# Mutating a minibinder against 8-oxo-dGTP diphosphatase

The target is a bacterial 8-oxo-dGTP diphosphatase.

Target sequence: MSSTTNELIQVTCAIIVDNGRILAALRSRQMSQSWKWEFPGGKIDKGETAEECVIREIKEELNILITVSESLTPTIHSYPDKTIELIPFICSIKEGTVTAVEHEKVSWFSLEELKSLNWADADLPVMEEFVKRQVVKV

Starting binder sequence: QERRRRRRRRDRYGEEEEVNEEDNRLFLRAYDYLMRTMFRFLREGRFPGALDAFARLEESDLDPEEKRFLLQELASILRFYLAAQ

Modelled complex:
Amino acid sequence: MSSTTNELIQVTCAIIVDNGRILAALRSRQMSQSWKWEFPGGKIDKGETAEECVIREIKEELNILITVSESLTPTIHSYPDKTIELIPFICSIKEGTVTAVEHEKVSWFSLEELKSLNWADADLPVMEEFVKRQVVKV
Amino acid sequence: QERRRRRRRRDRYGEEEEVNEEDNRLFLRAYDYLMRTMFRFLREGRFPGALDAFARLEESDLDPEEKRFLLQELASILRFYLAAQ
């Protein structure tokens, strides 16, 4: 009998679109999936919806208020000690300006630029679905 | 150092990292410059600008690990565009 127990962690992320550019964050060397790009977000707290979570997390991390317009397909990725369900939302900025809160490594990318980045495993399919949707939208 | 006031932040999975705000600001400026310059040169077919970007990165005050990452990013972007030729 295996003694390993994988924790399921539900995580939201925000694809924040502003003037045709998309915000992404770089994971640090100290973290799993080190030096890979991801969409900003966070774990869902007890008692909140995924949409409430992503809004709260983005306010905390980037000091902006976002509006959620759509959701994309959640992805599930298993790591040795945990399983991540990543729940993505397409968002726009309602109030504020991302000032690249100094403790965050974030940057803005065009659609072409997104495709060239080295994405975290859970985020790669999310980025691919997002890009496909933008091409279909004309 | 007690002066650099390392901040702890949690990533979206709850993993912690130490953060230095000035180092992040320097990194973001360098990254943005290099990425914008690289993509512009590649879209315009102007390869010599990419070599200048590598040289400027080498001379920067960035942390050595950040320099290595940015050098790898520039090389990866270049390989991506060359493979698409």

All structures here are predicted, and the binding outcomes were computed from their interfaces rather than measured.

## Val19Ile

Val19Ile, in the binder's second strand, left computed binding essentially unchanged. Valine had rested against target His103, which the longer isoleucine only grazed. The starting design remained the current lead.

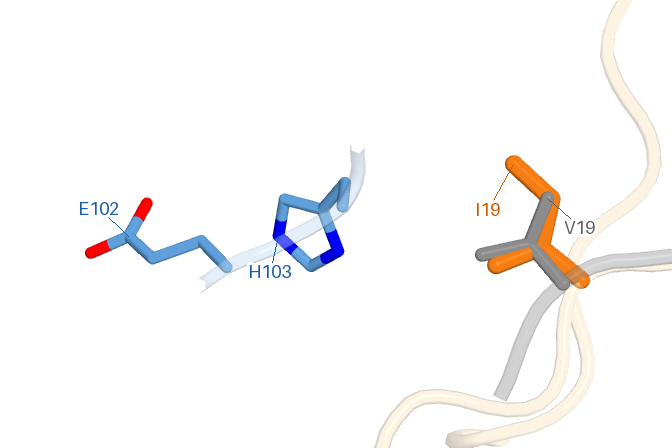
Val19Ile near target Glu102 and His103, with the old side chain gray, the new one orange and target residues blue. In every panel, a dashed line is a polar contact in that particular model; some don't hold up in repeat predictions, and the text doesn't count them.

## Arg9Val and Arg36Ala

Arg9Val in the first strand and Arg36Ala in the first helix made little difference to predicted binding and were not kept. The arginines gave up salt bridges to target Glu104 and Glu113, respectively, which suggests that neither was essential.

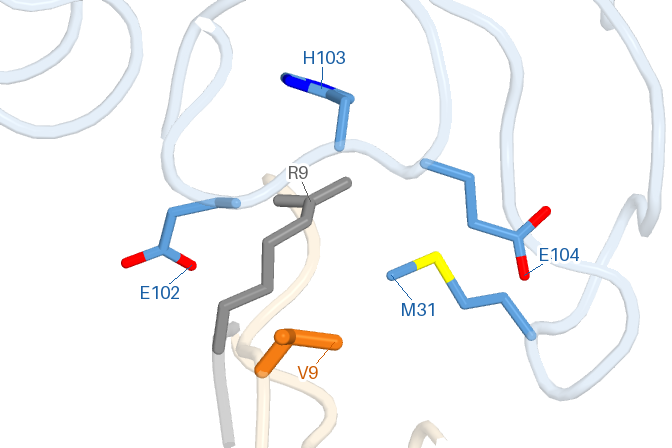
Arg9Val with target Met31, Glu102, His103 and Glu104.

## Asp32Ser

Computed binding held steady with Asp32Ser, in the first helix. Aspartate had only brushed target Ser107 and serine found no lasting partner, so little was at stake. The current lead stayed.

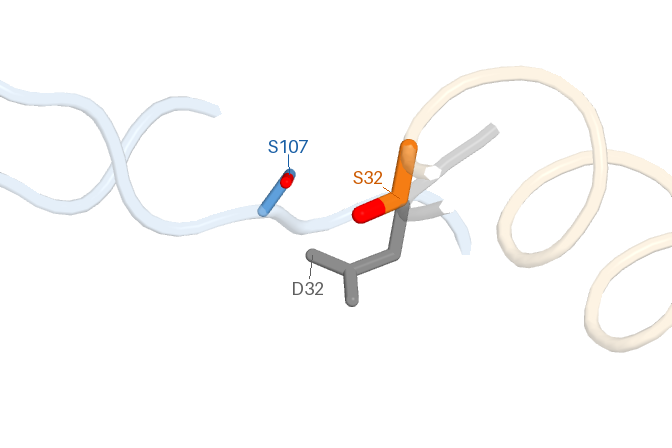
Asp32Ser beside target Ser107.

## Phe69Trp and Glu73Ile

Phe69Trp and Glu73Ile, both in the third helix, were predicted to destabilize the complex and were dropped. Phe69 had lain against target Leu26 and Trp35, with Glu73 near target Trp37. The variant could not be placed reliably, so the cause is unclear.

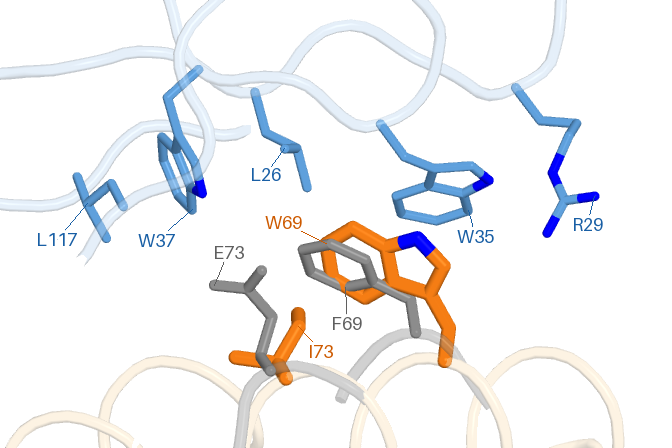
Phe69Trp and Glu73Ile laid onto the earlier pose, with target Leu26, Trp35 and Trp37.

## Glu16Ala and Glu18Lys

The second-strand mutations Glu16Ala and Glu18Lys were predicted to impair binding and were discarded. Glu16 had no regular partner, and Glu18 had hydrogen-bonded to target Gln30 through its backbone. These contacts do not explain the loss, and the variant's pose was uncertain.

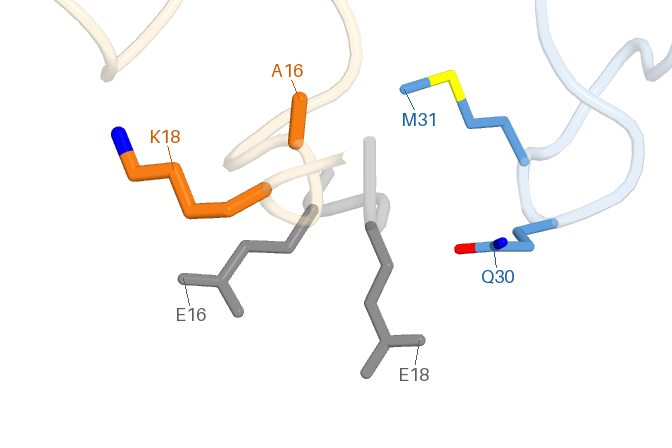
Glu18Lys and Glu16Ala laid onto the earlier pose, near target Gln30 and Met31.

## Tyr13Trp and Val19His

Computed binding went down with Tyr13Trp and Val19His, which were set aside. Tyr13, in the loop between the binder's strands, had nestled against target Val11, Arg27 and Ile84. Tryptophan may be too bulky there, but without a trustworthy pose, histidine at 19 is also a suspect.

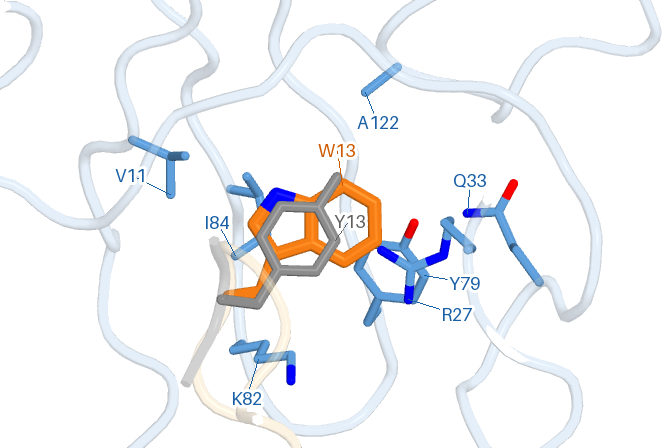
Tyr13Trp among target Val11, Arg27 and Ile84.

## Glu16Tyr and Glu66His

Glu16Tyr and Glu66His had no clear effect on predicted binding and were not retained. Tyrosine reached target Gln30 and Met31, while histidine, in the third helix, touched target Trp35 as glutamate had. The binder shifted and lost contacts elsewhere, perhaps canceling any gain.

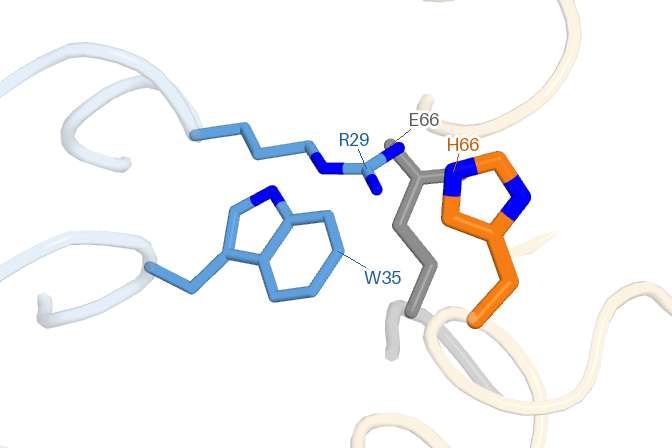
Glu66His near target Arg29 and Trp35, with the old binder laid onto the new pose.

## Glu17Phe

Glu17Phe, in the second strand, was predicted to improve binding and became the current lead. Glutamate had hydrogen-bonded to target Ser28 and touched Met31, whereas phenylalanine lay against Gln30 and Met31. A nonpolar ring probably suits this methionine-bearing loop better than a charge does. The pose also shifted, giving binder Asp32 a salt bridge to target Lys105.

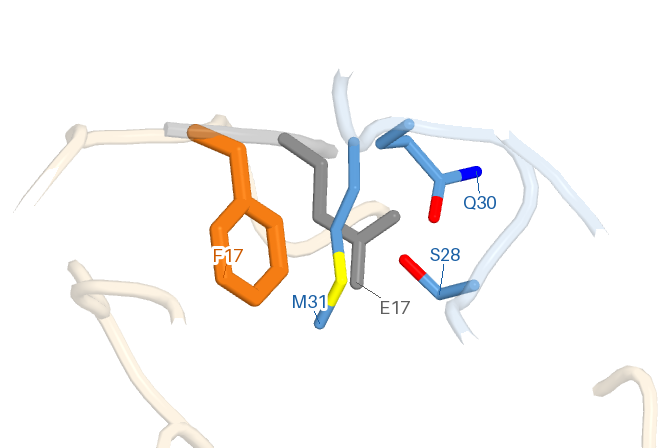
Glu17Phe with target Ser28, Gln30 and Met31, the old binder laid onto the new pose.

## Tyr13Phe and Phe69Ile

Tyr13Phe with Phe69Ile was predicted to diminish binding, so the current lead stood. Position 13 still met target Val11 and Ile84, and position 69 still met target Trp35. The missing hydroxyl or the lost ring at 69 could matter, but the contacts do not settle which.

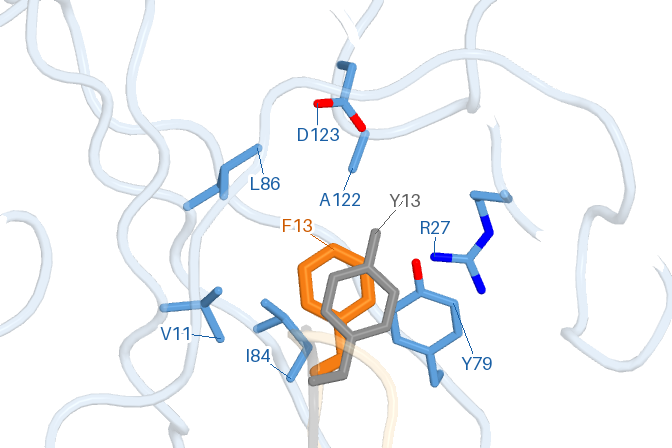
Tyr13Phe among target Val11, Arg27 and Ile84.

## Arg12Leu and Glu15Leu

Computed binding fell sharply with Arg12Leu and Glu15Leu, and both were rejected. From the binder's loop, Arg12 had formed salt bridges with target Glu38 and Asp123. Glu15, in the second strand, had paired with target Lys82. Leucine can replace neither charge, a plausible explanation, although no dependable pose emerged.

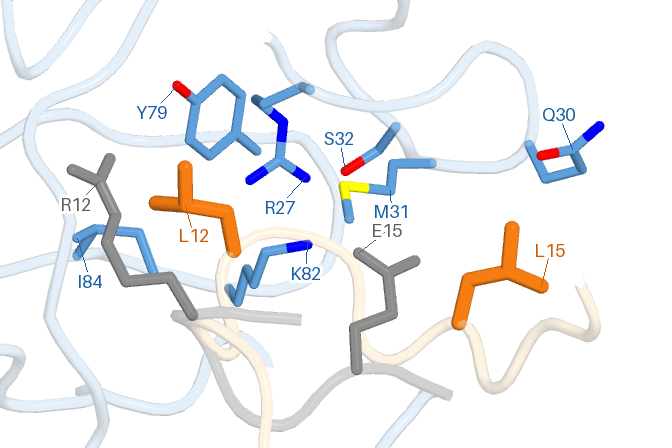
Arg12Leu and Glu15Leu laid onto the earlier pose, with target Arg27, Ser32, Lys82 and Ile84.

## Asp11Asn and Phe80Tyr

Asp11Asn in the first strand and Phe80Tyr in the third helix were predicted to destabilize the complex and were not adopted. Tyrosine kept the ring's contacts with target Lys115 and Ser116 and added a hydrogen bond to Lys115. Neutral asparagine, however, lost the salt bridge to target Arg27, which may have cost more.

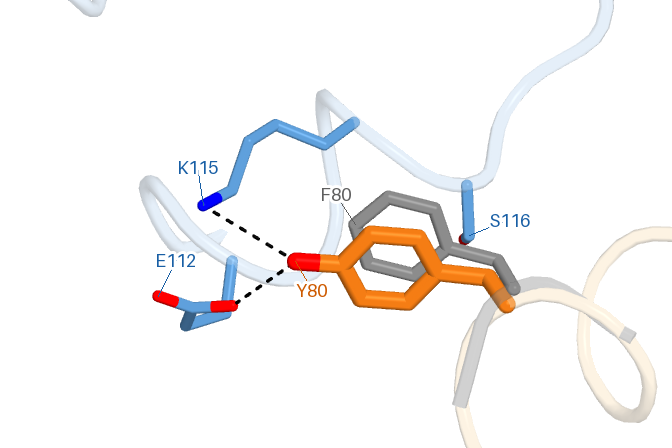
Phe80Tyr near target Glu112, Lys115 and Ser116.

## Arg9Val and Tyr31Met

Computed binding went up with Arg9Val and Tyr31Met, and this variant became the current lead. Arg9 had by now lost its partners, and valine only skimmed the target. In the first helix, methionine kept tyrosine's contacts with target Leu26 and Trp37 without its hydrogen bond. A flexible side chain may fit this hydrophobic patch better, though neither mutation was tested alone. Binder Asp63 and Glu65 also gained salt bridges to target Arg29.

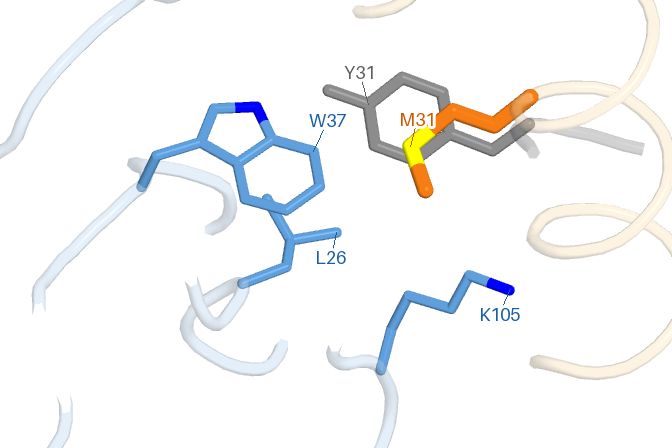
Tyr31Met with target Leu26, Trp37 and Lys105.

## Arg12Leu and Phe17Gln

Arg12Leu and Phe17Gln were predicted to impair binding and were dropped. Leucine kept none of arginine's contacts, including those with target Glu38 and Asp123. Glutamine lost target Met31 and scarcely reached Gln30. Both losses may have contributed.

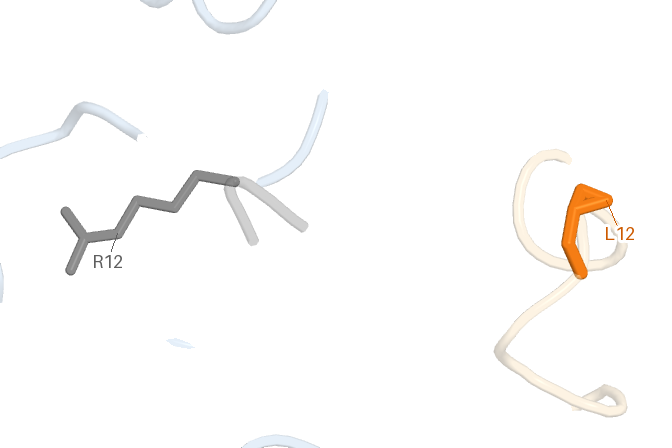
Arg12Leu with the old binder laid onto the new pose and no target residue close enough to draw.

## Glu66Asn and Glu73Gln

Glu66Asn and Glu73Gln were predicted to boost binding greatly, and both entered the current lead. Asn66 traded a salt bridge with target Arg29 for hydrogen bonds to Arg29 and Trp35. Glu73 had engaged only target Asn118, but Gln73 hydrogen-bonded to Trp37 and to the backbone of Ser116 and Asn118, while touching Leu117.

Amides both donate and accept hydrogen bonds and cost less to bury than carboxylates. That probably suits this surface, although the credit belongs to the pair.

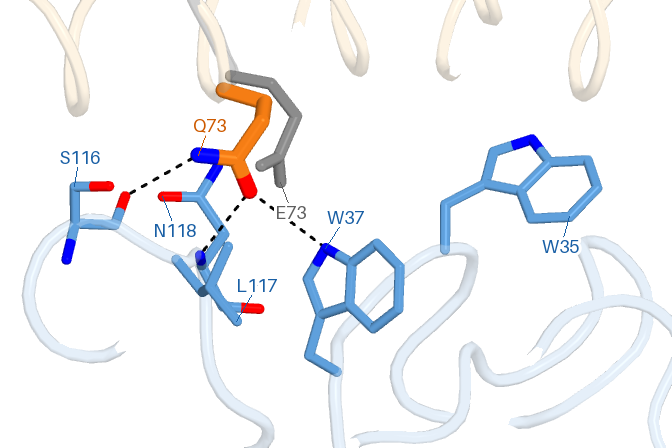
Glu73Gln with target Trp35, Trp37, Ser116, Leu117 and Asn118.

## Arg12Ala and Phe27Met

With Arg12Ala and Phe27Met, computed binding went down, and neither was kept. Methionine, in the first helix, preserved the contact with target Trp35. Alanine retained only the backbone hydrogen bond to target Lys43, making the loss of arginine's side chain the likelier cause.

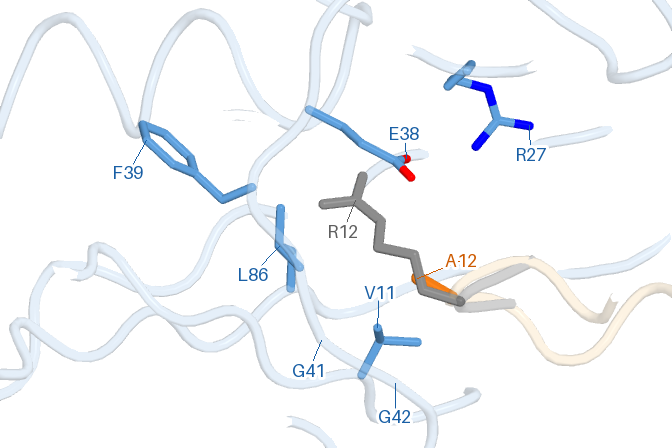
Arg12Ala among target Val11, Glu38, Phe39 and Leu86.

## Phe17Gln and Asn66Gln

Phe17Gln and Asn66Gln were predicted to diminish binding, leaving the current lead in place. Gln17 touched target Gln30 but not Met31. Gln66 lay against target Trp35 without asparagine's hydrogen bonds, suggesting that an amide here also needs the right reach.

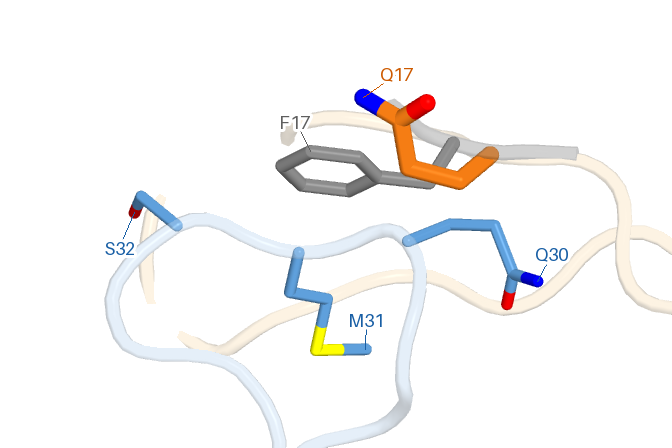
Phe17Gln beside target Gln30, Met31 and Ser32.

## Gln72Glu

Gln72Glu, in the third helix, scarcely altered computed binding and was not carried forward. Both side chains only grazed target Asn118, so the added charge seemingly had little to act on.

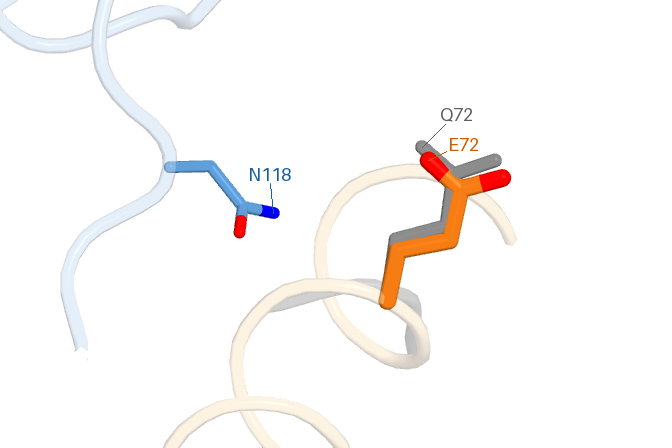
Gln72Glu near target Asn118.

## Arg12Phe and Asp32Ser

Arg12Phe and Asp32Ser were predicted to destabilize the complex severely and were rejected. Phenylalanine kept only target Val11 from arginine's network. Asp32Ser had been neutral earlier, but it now removed a salt bridge to target Lys105, so it may share the blame.

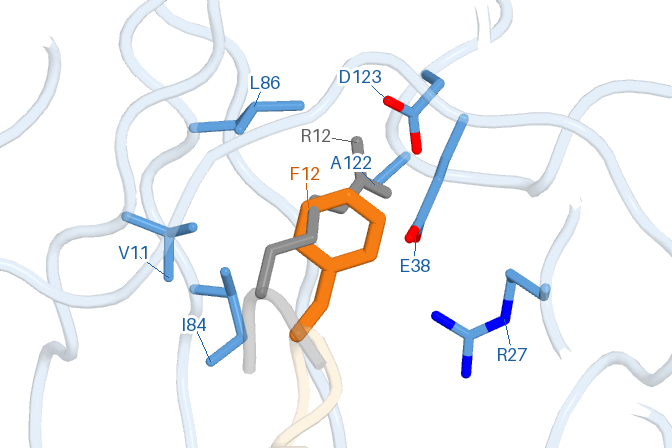
Arg12Phe with target Val11, Glu38, Leu86 and Asp123, the old binder laid onto the new pose.

## The final design

The best design carried Arg9Val, Glu17Phe, Tyr31Met, Glu66Asn and Glu73Gln. Its interface was modelled with confidence, and its predicted binding was far better than at the start.

Final binder sequence: QERRRRRRVRDRYGEEFEVNEEDNRLFLRAMDYLMRTMFRFLREGRFPGALDAFARLEESDLDPENKRFLLQQLASILRFYLAAQ

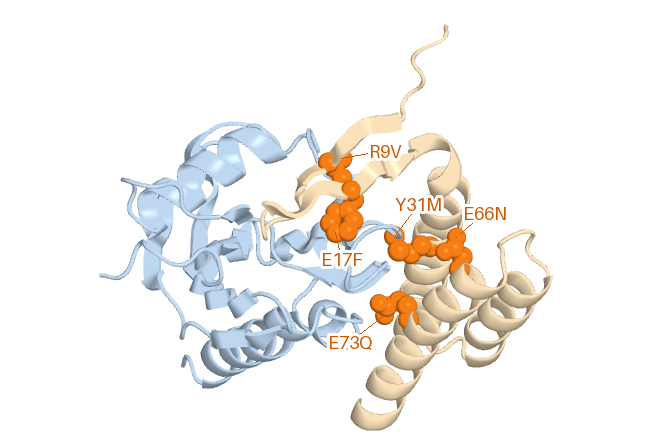
The final complex, with the target pale blue, the binder pale orange and mutated side chains as orange spheres.

## What this target wants

The predictions favor arginine at binder position 12, reaching target Glu38 and Asp123. Every variant that replaced it fared worse, although each carried a second mutation. Nearby, they support keeping Tyr13 against target Val11 and Ile84, and the acids Asp11 and Glu15 opposite target Arg27 and Lys82.

They also favor nonpolar side chains at binder positions 17, 31 and 69: phenylalanine on target Met31, methionine on Leu26 and Trp37, and phenylalanine on Trp35. The largest predicted gain came from neutral amides, with binder Asn66 bonding to target Arg29 and Trp35, and binder Gln73 to target Trp37 and the backbone of Ser116 and Asn118.

The predictions argue against nonpolar residues at binder position 12, glutamate or glutamine at 17, and glutamates at both 66 and 73. Conservative swaps at the margins, such as Val19Ile and Gln72Glu, are expected to achieve little.